Q: What is the starting design, and how does it sit on its target?

A: It is a nanobody against a C-type lysozyme inhibitor domain-containing protein from a Rhodobacterales bacterium.

Target: MLKIKISLIFFLFHLSNVVVADEHSLSTTFSCDVLRHVQVLRTVITEFDKFKFEVIVKKENIVLTDRYFYGSSNLEYLNKESENNWLASDGTNRFKLNKNYLYISRLDSVGVKSISAFCKIKKFE

Starting nanobody: QVQLQESGGGLVQAGGSLRLSCAASGSISSIYGYTWYRQAPGKQREWVATMFSNGSKNYASSVEGRFTLSRDNAKNTVYLQMNSLKPEDTAVYYCNLQQGWAAYWGQGTQVTVSS

Modelled complex:
Amino acid sequence: MLKIKISLIFFLFHLSNVVVADEHSLSTTFSCDVLRHVQVLRTVITEFDKFKFEVIVKKENIVLTDRYFYGSSNLEYLNKESENNWLASDGTNRFKLNKNYLYISRLDSVGVKSISAFCKIKKFE
Amino acid sequence: QVQLQESGGGLVQAGGSLRLSCAASGSISSIYGYTWYRQAPGKQREWVATMFSNGSKNYASSVEGRFTLSRDNAKNTVYLQMNSLKPEDTAVYYCNLQQGWAAYWGQGTQVTVSS
Repeated sequence: MLKIKISLIFFLFHLSNVVVADEHSLSTTFSCDVLRHVQVLRTVITEFDKFKFEVIVKKENIVLTDRYFYGSSNLEYLNKESENNWLASDGTNRFKLNKNYLYISRLDSVGVKSISAFCKIKKFE
Repeated sequence: QVQLQESGGGLVQAGGSLRLSCAASGSISSIYGYTWYRQAPGKQREWVATMFSNGSKNYASSVEGRFTLSRDNAKNTVYLQMNSLKPEDTAVYYCNLQQGWAAYWGQGTQVTVSS
């Protein structure tokens, strides 16, 4: 009786230590390099400079932390949780990350903006 | 964040002129372009003119030849010179700024053209 309770407590402590490392990362940070960034406005196509940015994939949402995305940075998932395939939106912006390839688009009353990027895992937290 | 402030609206007789200003303030960085829209009571918002970051300009056919865009990059301000105004130009004029991934709108300025 007492040995079983102590062993169960020790076992739960071991599981808590492994589970306290949180077997599901709270977030994964990707480093993304822009491949193409274009806007279409009234038939005019403009290509913008390439840059690097970070994407944080959290359990509840996707966050774009770069100041470039300020005001458009908190995206809710559209798909069920799935391995290496994240679809998200905030109603105006659409986000798709499949493996290493990211596509973001924005449609508003002025036009369409898009980014394609190549992303690598930077860290787990 | 970016704030836009339109100014220069008012009451003018047909054939007259007004100059609208759109001043951007706050975190100004990679401005893609400025666009003027207008909305008359009971109508949909109508595109008027766009100034792109490279200085090129597009106008709606209803205003081409009468309206002219210009800008002052030091002041982060775009201007809409409106000449040969008609009663049909009566509307609230809105400025839109495309900067980076975002779009920003001003509060609008009233233009009234009397016959």

All structures and binding outcomes here are computed, and none has been measured. The starting nanobody has no reliably predicted position on the target. Residues are numbered sequentially along each chain, not by an antibody scheme. Each mutant is built on and compared with the baseline, the best design so far.

Q: Would you expect N58K to loosen this binder's hold on the target?

A: No, the predicted hold is far tighter. A defined complex emerges, with the binder's Lys58, in CDR2, lying against target Val44. Lysine is longer than asparagine, and its hydrocarbon stem may suit that nonpolar strand residue. This mutant becomes the baseline.

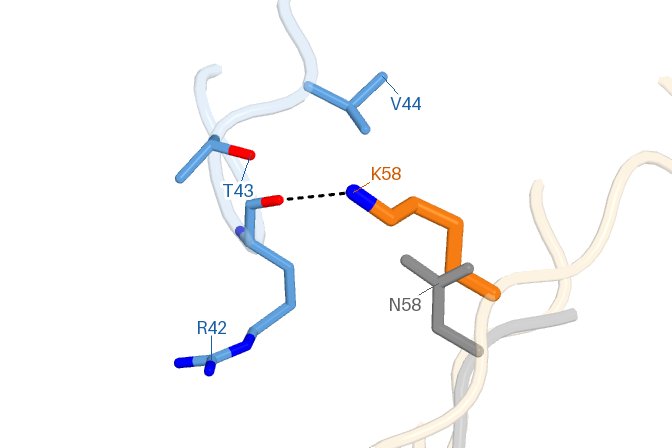
N58K beside target Arg42, Thr43 and Val44, with the old side chain gray, the new one orange and target residues blue. Each close-up shows one of several predicted models, with close polar atoms joined by dashes; only those that persist from model to model count as bonds in the text.

Q: What do Y32D, K58R and N96R together do to affinity?

A: They sharply lower predicted affinity, leaving no dependable pose. In the baseline, CDR1's Tyr32 rests against target Phe48 and Tyr68 and hydrogen-bonds to the latter, Lys58 meets target Val44, and CDR3's Asn96 meets target Val110. Each substitution puts a new charged group by a largely nonpolar surface, but their effects cannot be separated.

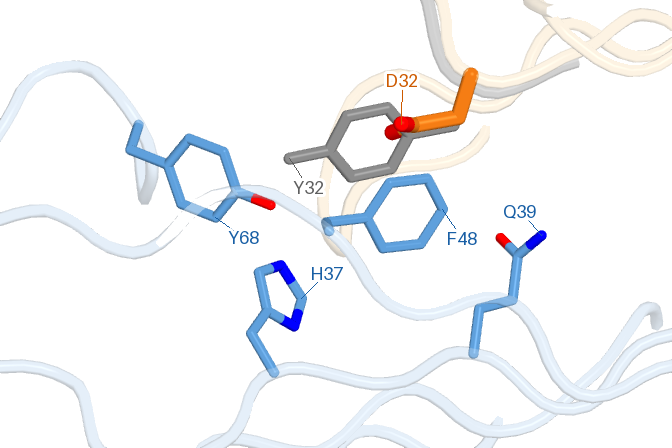
Y32D overlaid on the baseline pose, near target His37, Gln39, Phe48 and Tyr68.

Q: How would Y32D with K58N change engagement with the target?

A: Modelled engagement weakens. The binder's Asp32 keeps contact with target Phe48 and forms a salt bridge with Lys113, but loses Tyr68. Its Asn58 only grazes target Arg42 and Val44, while its Gln98 and Ala102 lose their hydrogen bonds to Lys113. The new salt bridge apparently cannot make up for these losses.

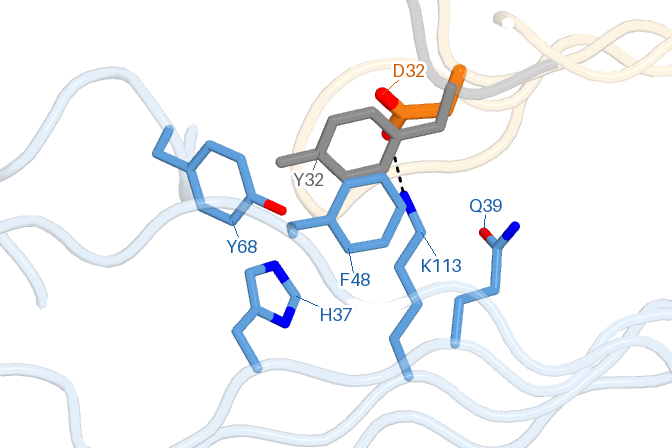
Y32D near target Phe48, Tyr68 and Lys113.

Q: Is Q98K with A103G an improvement or a regression?

A: A large predicted regression, with no settled placement. In CDR3, Gln98 had been hydrogen-bonded to target Lys113, while Ala103 just brushed target Arg106 and Asp108. A lysine at 98 cannot accept that bond and could repel Lys113, though this pair alone does not establish the cause.

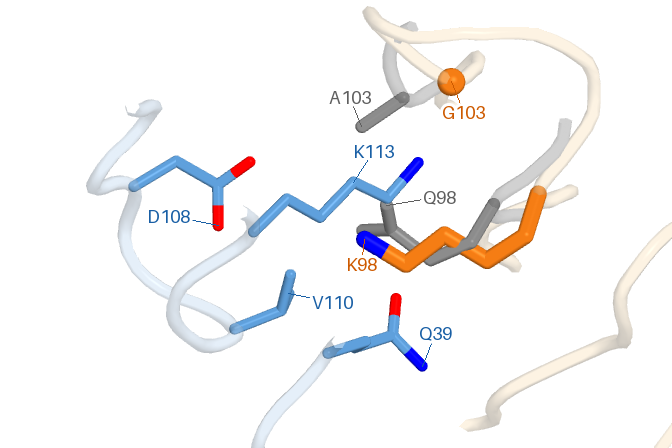
Q98K and A103G near target Asp108, Val110 and Lys113.

Q: Does A103G alone weaken or strengthen the association?

A: Neither, in the prediction. Like alanine, glycine only skims target Arg106 and Asp108. The binder's Lys58 gains a hydrogen bond to target Thr43 and its Gln98 reaches Val110, without net benefit. The baseline stays, and Q98K now looks like the main problem in the previous pair.

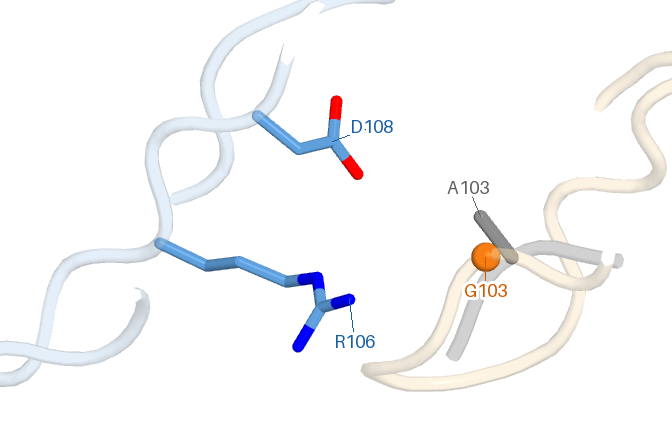
A103G near target Arg106 and Asp108.

Q: Is F52K neutral for binding?

A: No, it is predicted to be very detrimental, and the docking becomes uncertain. The binder's Phe52, in CDR2, covers target Leu41 and Val44. Trading its ring for a flexible, charged side chain probably leaves that hydrophobic patch poorly matched.

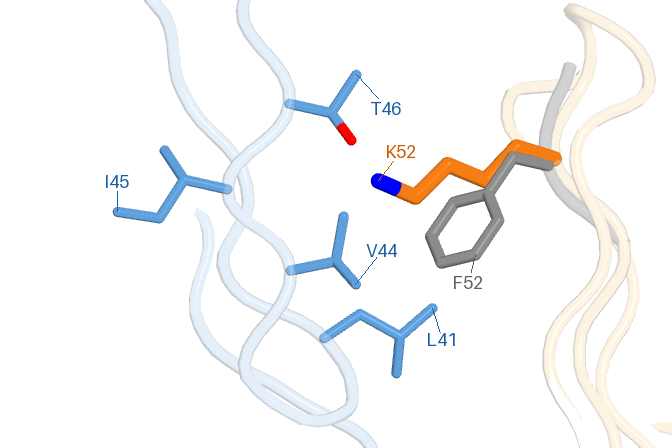
F52K overlaid on the baseline pose, near target Leu41 and Val44.

Q: Would you expect S30F to loosen the hold?

A: No, the computed hold is about the same. Ser30, in the binder's CDR1, has no lasting target contact, whereas phenylalanine reaches target Tyr68. The added contact brings no clear gain here, so it is not carried forward.

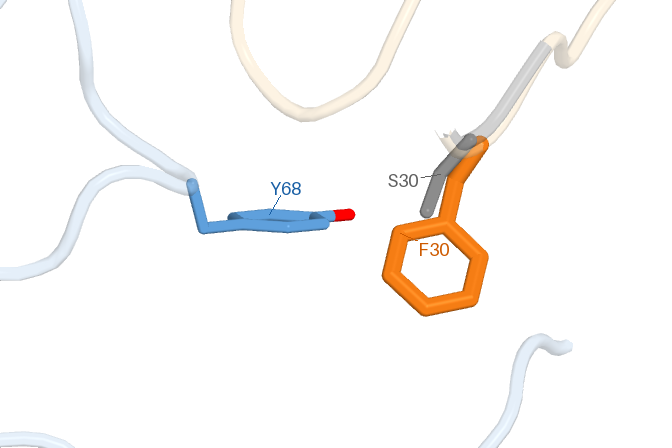
S30F beside target Tyr68.

Q: What does F52Q do to affinity?

A: Predicted affinity falls steeply, and again no trustworthy pose remains. Glutamine is uncharged, so lysine's charge is unlikely to be the whole explanation at this position. Both are long side chains with polar tips, and seem poor substitutes for a ring against target Leu41 and Val44.

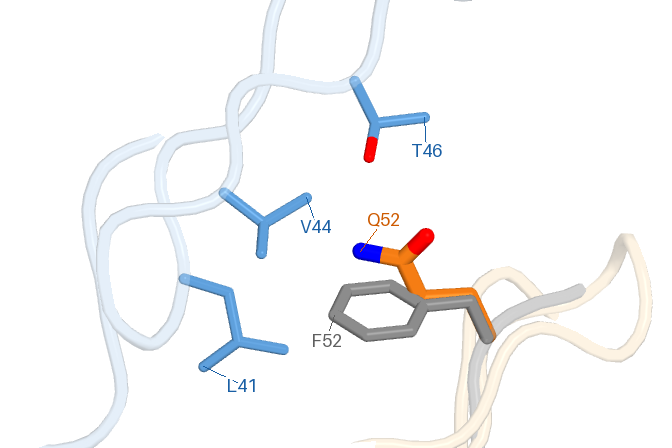
F52Q overlaid on the baseline pose, near target Leu41, Val44 and Thr46.

Q: How would S53W change engagement?

A: It weakens predicted engagement. CDR2's Ser53 lightly touches target Phe48, and tryptophan makes only a glancing contact with target Thr46 instead. The binder's Tyr32 also loses its hydrogen bond to target Tyr68. The bulky ring seems to disturb the interface without finding a useful surface.

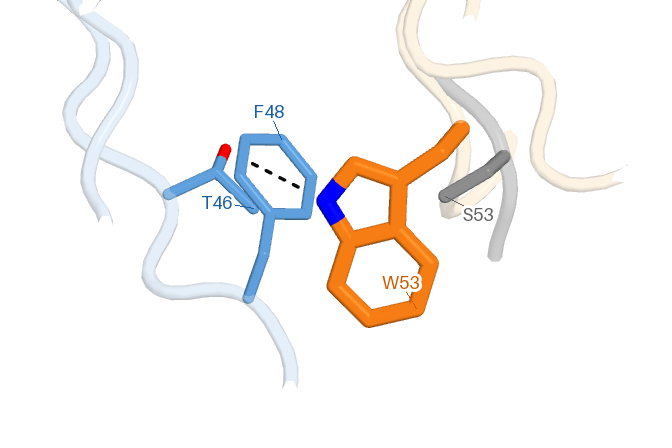
S53W near target Thr46 and Phe48.

Q: Is the combination of Y32N, T50L and F52T an improvement or a regression?

A: A predicted improvement. In CDR2, Thr50 touches only target Leu41, whereas Leu50 spans Leu41, Arg42 and Val44. The smaller Thr52 keeps Val44 but releases Leu41. In CDR1, Asn32 keeps target Phe48 and gives up Tyr68. The binder's Thr35 also gains target Val110, and its Gln98 gains Leu41.

Leucine may take over the hydrophobic role of Phe52, which would explain why the ring can go here, but no substitution is tested alone. All three enter the baseline.

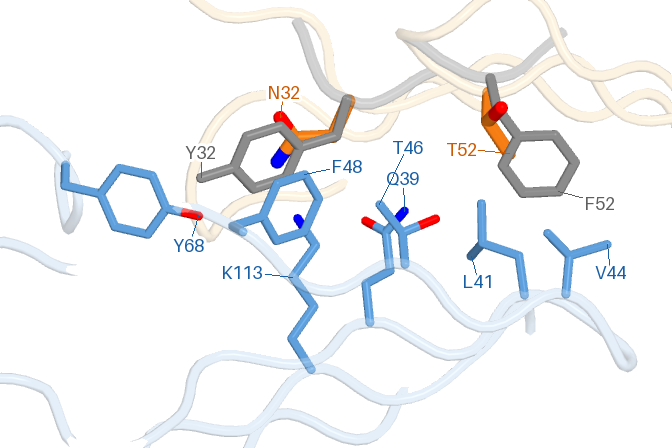
Y32N and F52T near target Leu41, Val44, Phe48 and Tyr68.

Q: Does N96S weaken or strengthen the association?

A: The model predicts a weaker association. The binder's Asn96 sits against target Val110, which the shorter serine scarcely reaches, and its Thr35 and Tyr37 lose that valine too. Its Gln98 picks up Val110 and its Trp101 backbone bonds to target Lys113, but these apparently do not compensate for the looser fit.

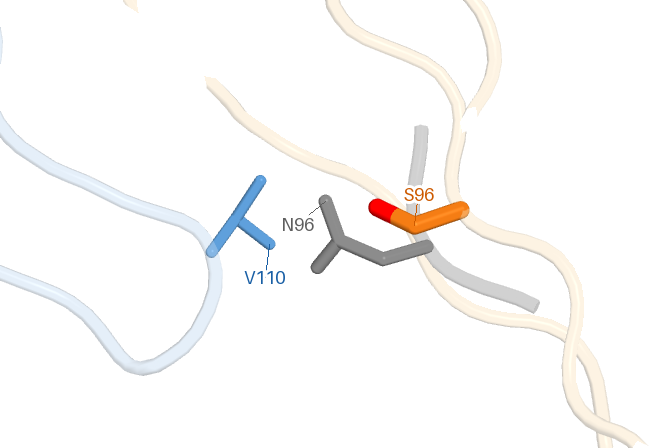
N96S beside target Val110.

Q: Is S30F neutral on the present baseline?

A: No, here it is predicted to be beneficial. Where serine has no stable contact, the binder's Phe30 lies against both Arg67 and Tyr68 in a target loop, and its Asn32 gains a hydrogen bond to Tyr68. Replacing Tyr32 may have left that loop in need of another aromatic partner, which would explain the difference from the earlier result. S30F joins the baseline.

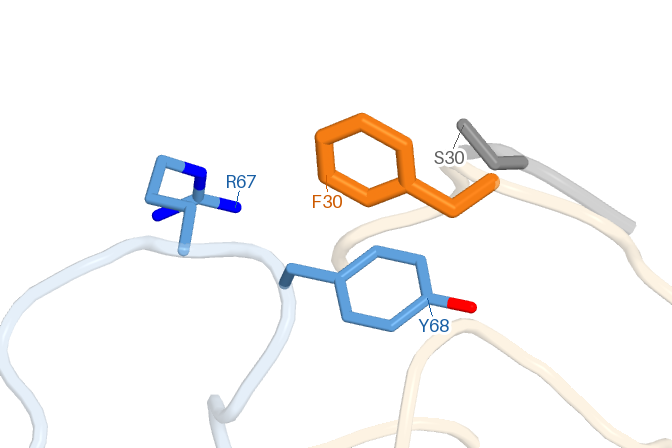
S30F beside target Arg67 and Tyr68.

Q: Would you expect G33A to loosen the hold?

A: Yes, the modelled hold loosens. CDR1's Gly33 has no consistent contact, and alanine adds one with target Phe48, but other contacts shift. The binder's framework Trp47 moves from target Arg42 to Leu41 and Val44, its Leu50 loses Val44, and its Lys58 trades a hydrogen bond with target Thr43 for one with the Ile45 backbone. The added methyl seems to nudge the binder into a poorer fit.

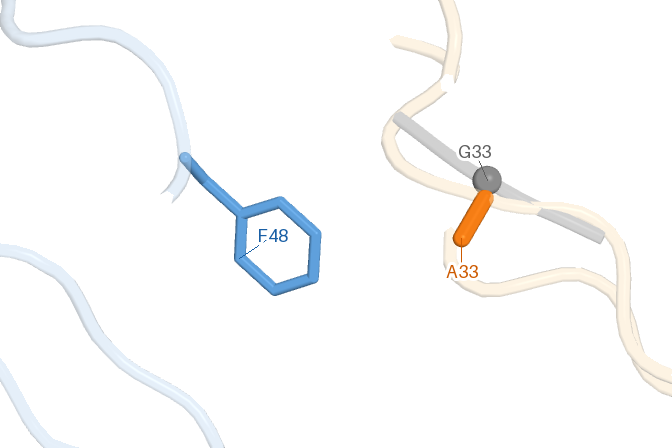
G33A beside target Phe48, with the old binder overlaid on the new pose.

Q: What does W101L do to affinity?

A: It greatly lowers predicted affinity, and the complex is no longer well defined. The binder's Trp101, in CDR3, nestles among target His37, Tyr68, Phe69, Ile104, Ser105, Arg106, Lys113, Ser114 and Ile115. It also hydrogen-bonds to target Asn93 and pairs backbone to backbone with Tyr68. Leucine is hydrophobic too, but probably fills too little of this pocket, and it has no side-chain hydrogen-bond donor.

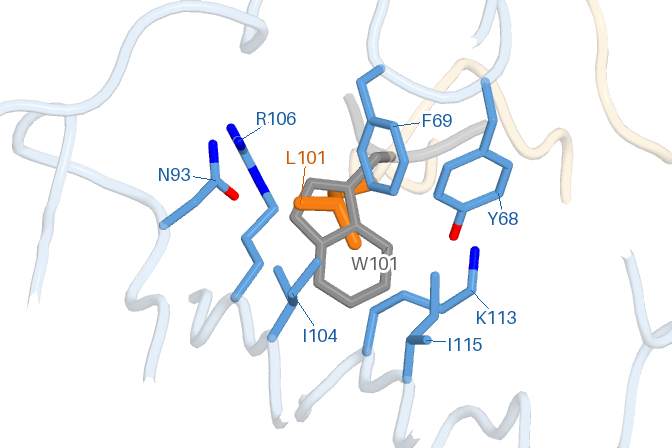
W101L near target Tyr68, Phe69, Asn93, Ile104 and Ile115.

Q: How would S27V with A102I change engagement?

A: Predicted engagement becomes far weaker, with no convincing pose. CDR1's Ser27 makes no regular target contact, while CDR3's Ala102 bonds through its backbone to target Lys113. A bulky, branched isoleucine next to the binder's Trp101 might distort that loop, but S27V could contribute as well.

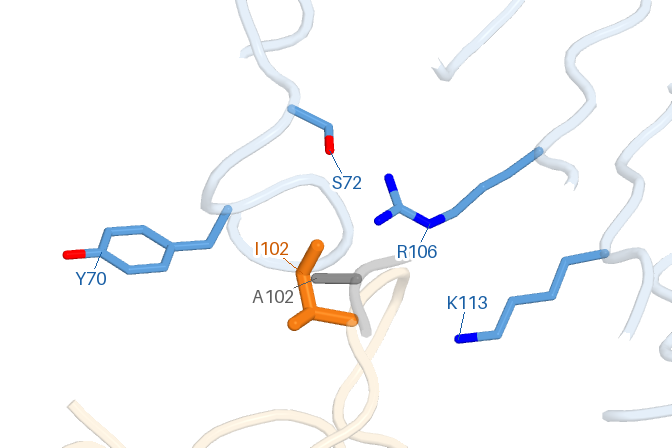
A102I near target Tyr70, Ser72, Arg106 and Lys113.

Q: Is G33A with A103G an improvement or a regression?

A: An improvement in predicted binding, and both are kept. The binder's Ala33 now just brushes target Gln39 and Leu41, and position 103 still only grazes Arg106 and Asp108. Its Lys58 gains a hydrogen bond to the target's Arg42 backbone, while its Gln98 leaves Leu41.

Alone, G33A is unfavorable on this baseline and A103G neutral on an earlier one. Glycine's flexibility may let the binder accommodate the new methyl, but the contacts do not clearly explain the gain.

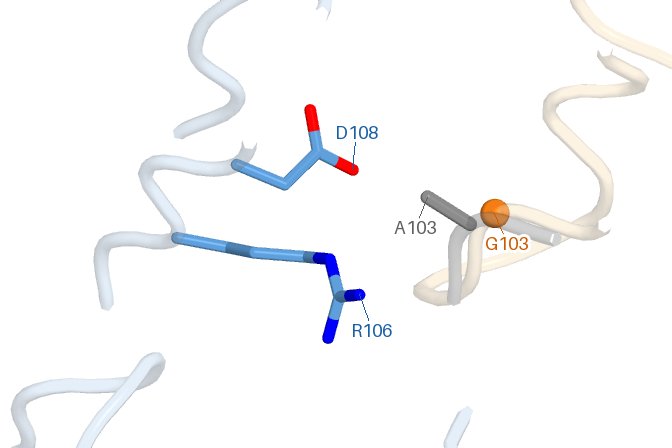
A103G near target Arg106 and Asp108.

Q: Which design is best overall?

A: That last mutant, which carries S30F, Y32N, G33A, T50L, F52T, N58K and A103G. It has a confidently modelled interface and is predicted to bind far better than the start.

Final nanobody: QVQLQESGGGLVQAGGSLRLSCAASGSISFINAYTWYRQAPGKQREWVALMTSNGSKKYASSVEGRFTLSRDNAKNTVYLQMNSLKPEDTAVYYCNLQQGWAGYWGQGTQVTVSS

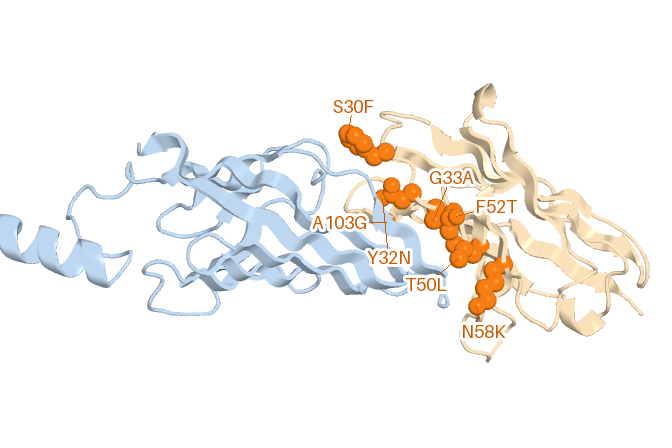
The final complex, with the target pale blue, the binder pale orange and side chains that differ from the start as orange spheres.

Q: What does this target want from a binder?

A: The predictions favor tryptophan at binder position 101, filling the pocket around target Phe69, Ile104 and Ile115 and bonding to Asn93. Nearby, they favor a neutral hydrogen-bonding Gln98 facing target Asp108 and Lys113, with the backbones of Gly100 and a small Ala102 also bonding to Lys113.

Target Leu41 and Val44 suit hydrophobic cover, from Phe52 or from Leu50 accompanied by Thr52. The binder's long Lys58 adds contact with Val44 and hydrogen bonds to the target's Arg42–Thr43 loop. In CDR1, an aromatic Phe30 alongside a polar Asn32 serves target Arg67, Tyr68 and Phe48. Target Val110 is met by the binder's Asn96 and framework Tyr37 and Trp105.

The predictions disfavor shrinking binder position 101 or 96, replacing Phe52 with a long polar side chain, adding bulk at 53, and using Ala33 without Gly103. Positive charge at 98 and bulk at 102 are also suspect, though seen only in combinations. An extra contact tends to help only when the surrounding fit is preserved.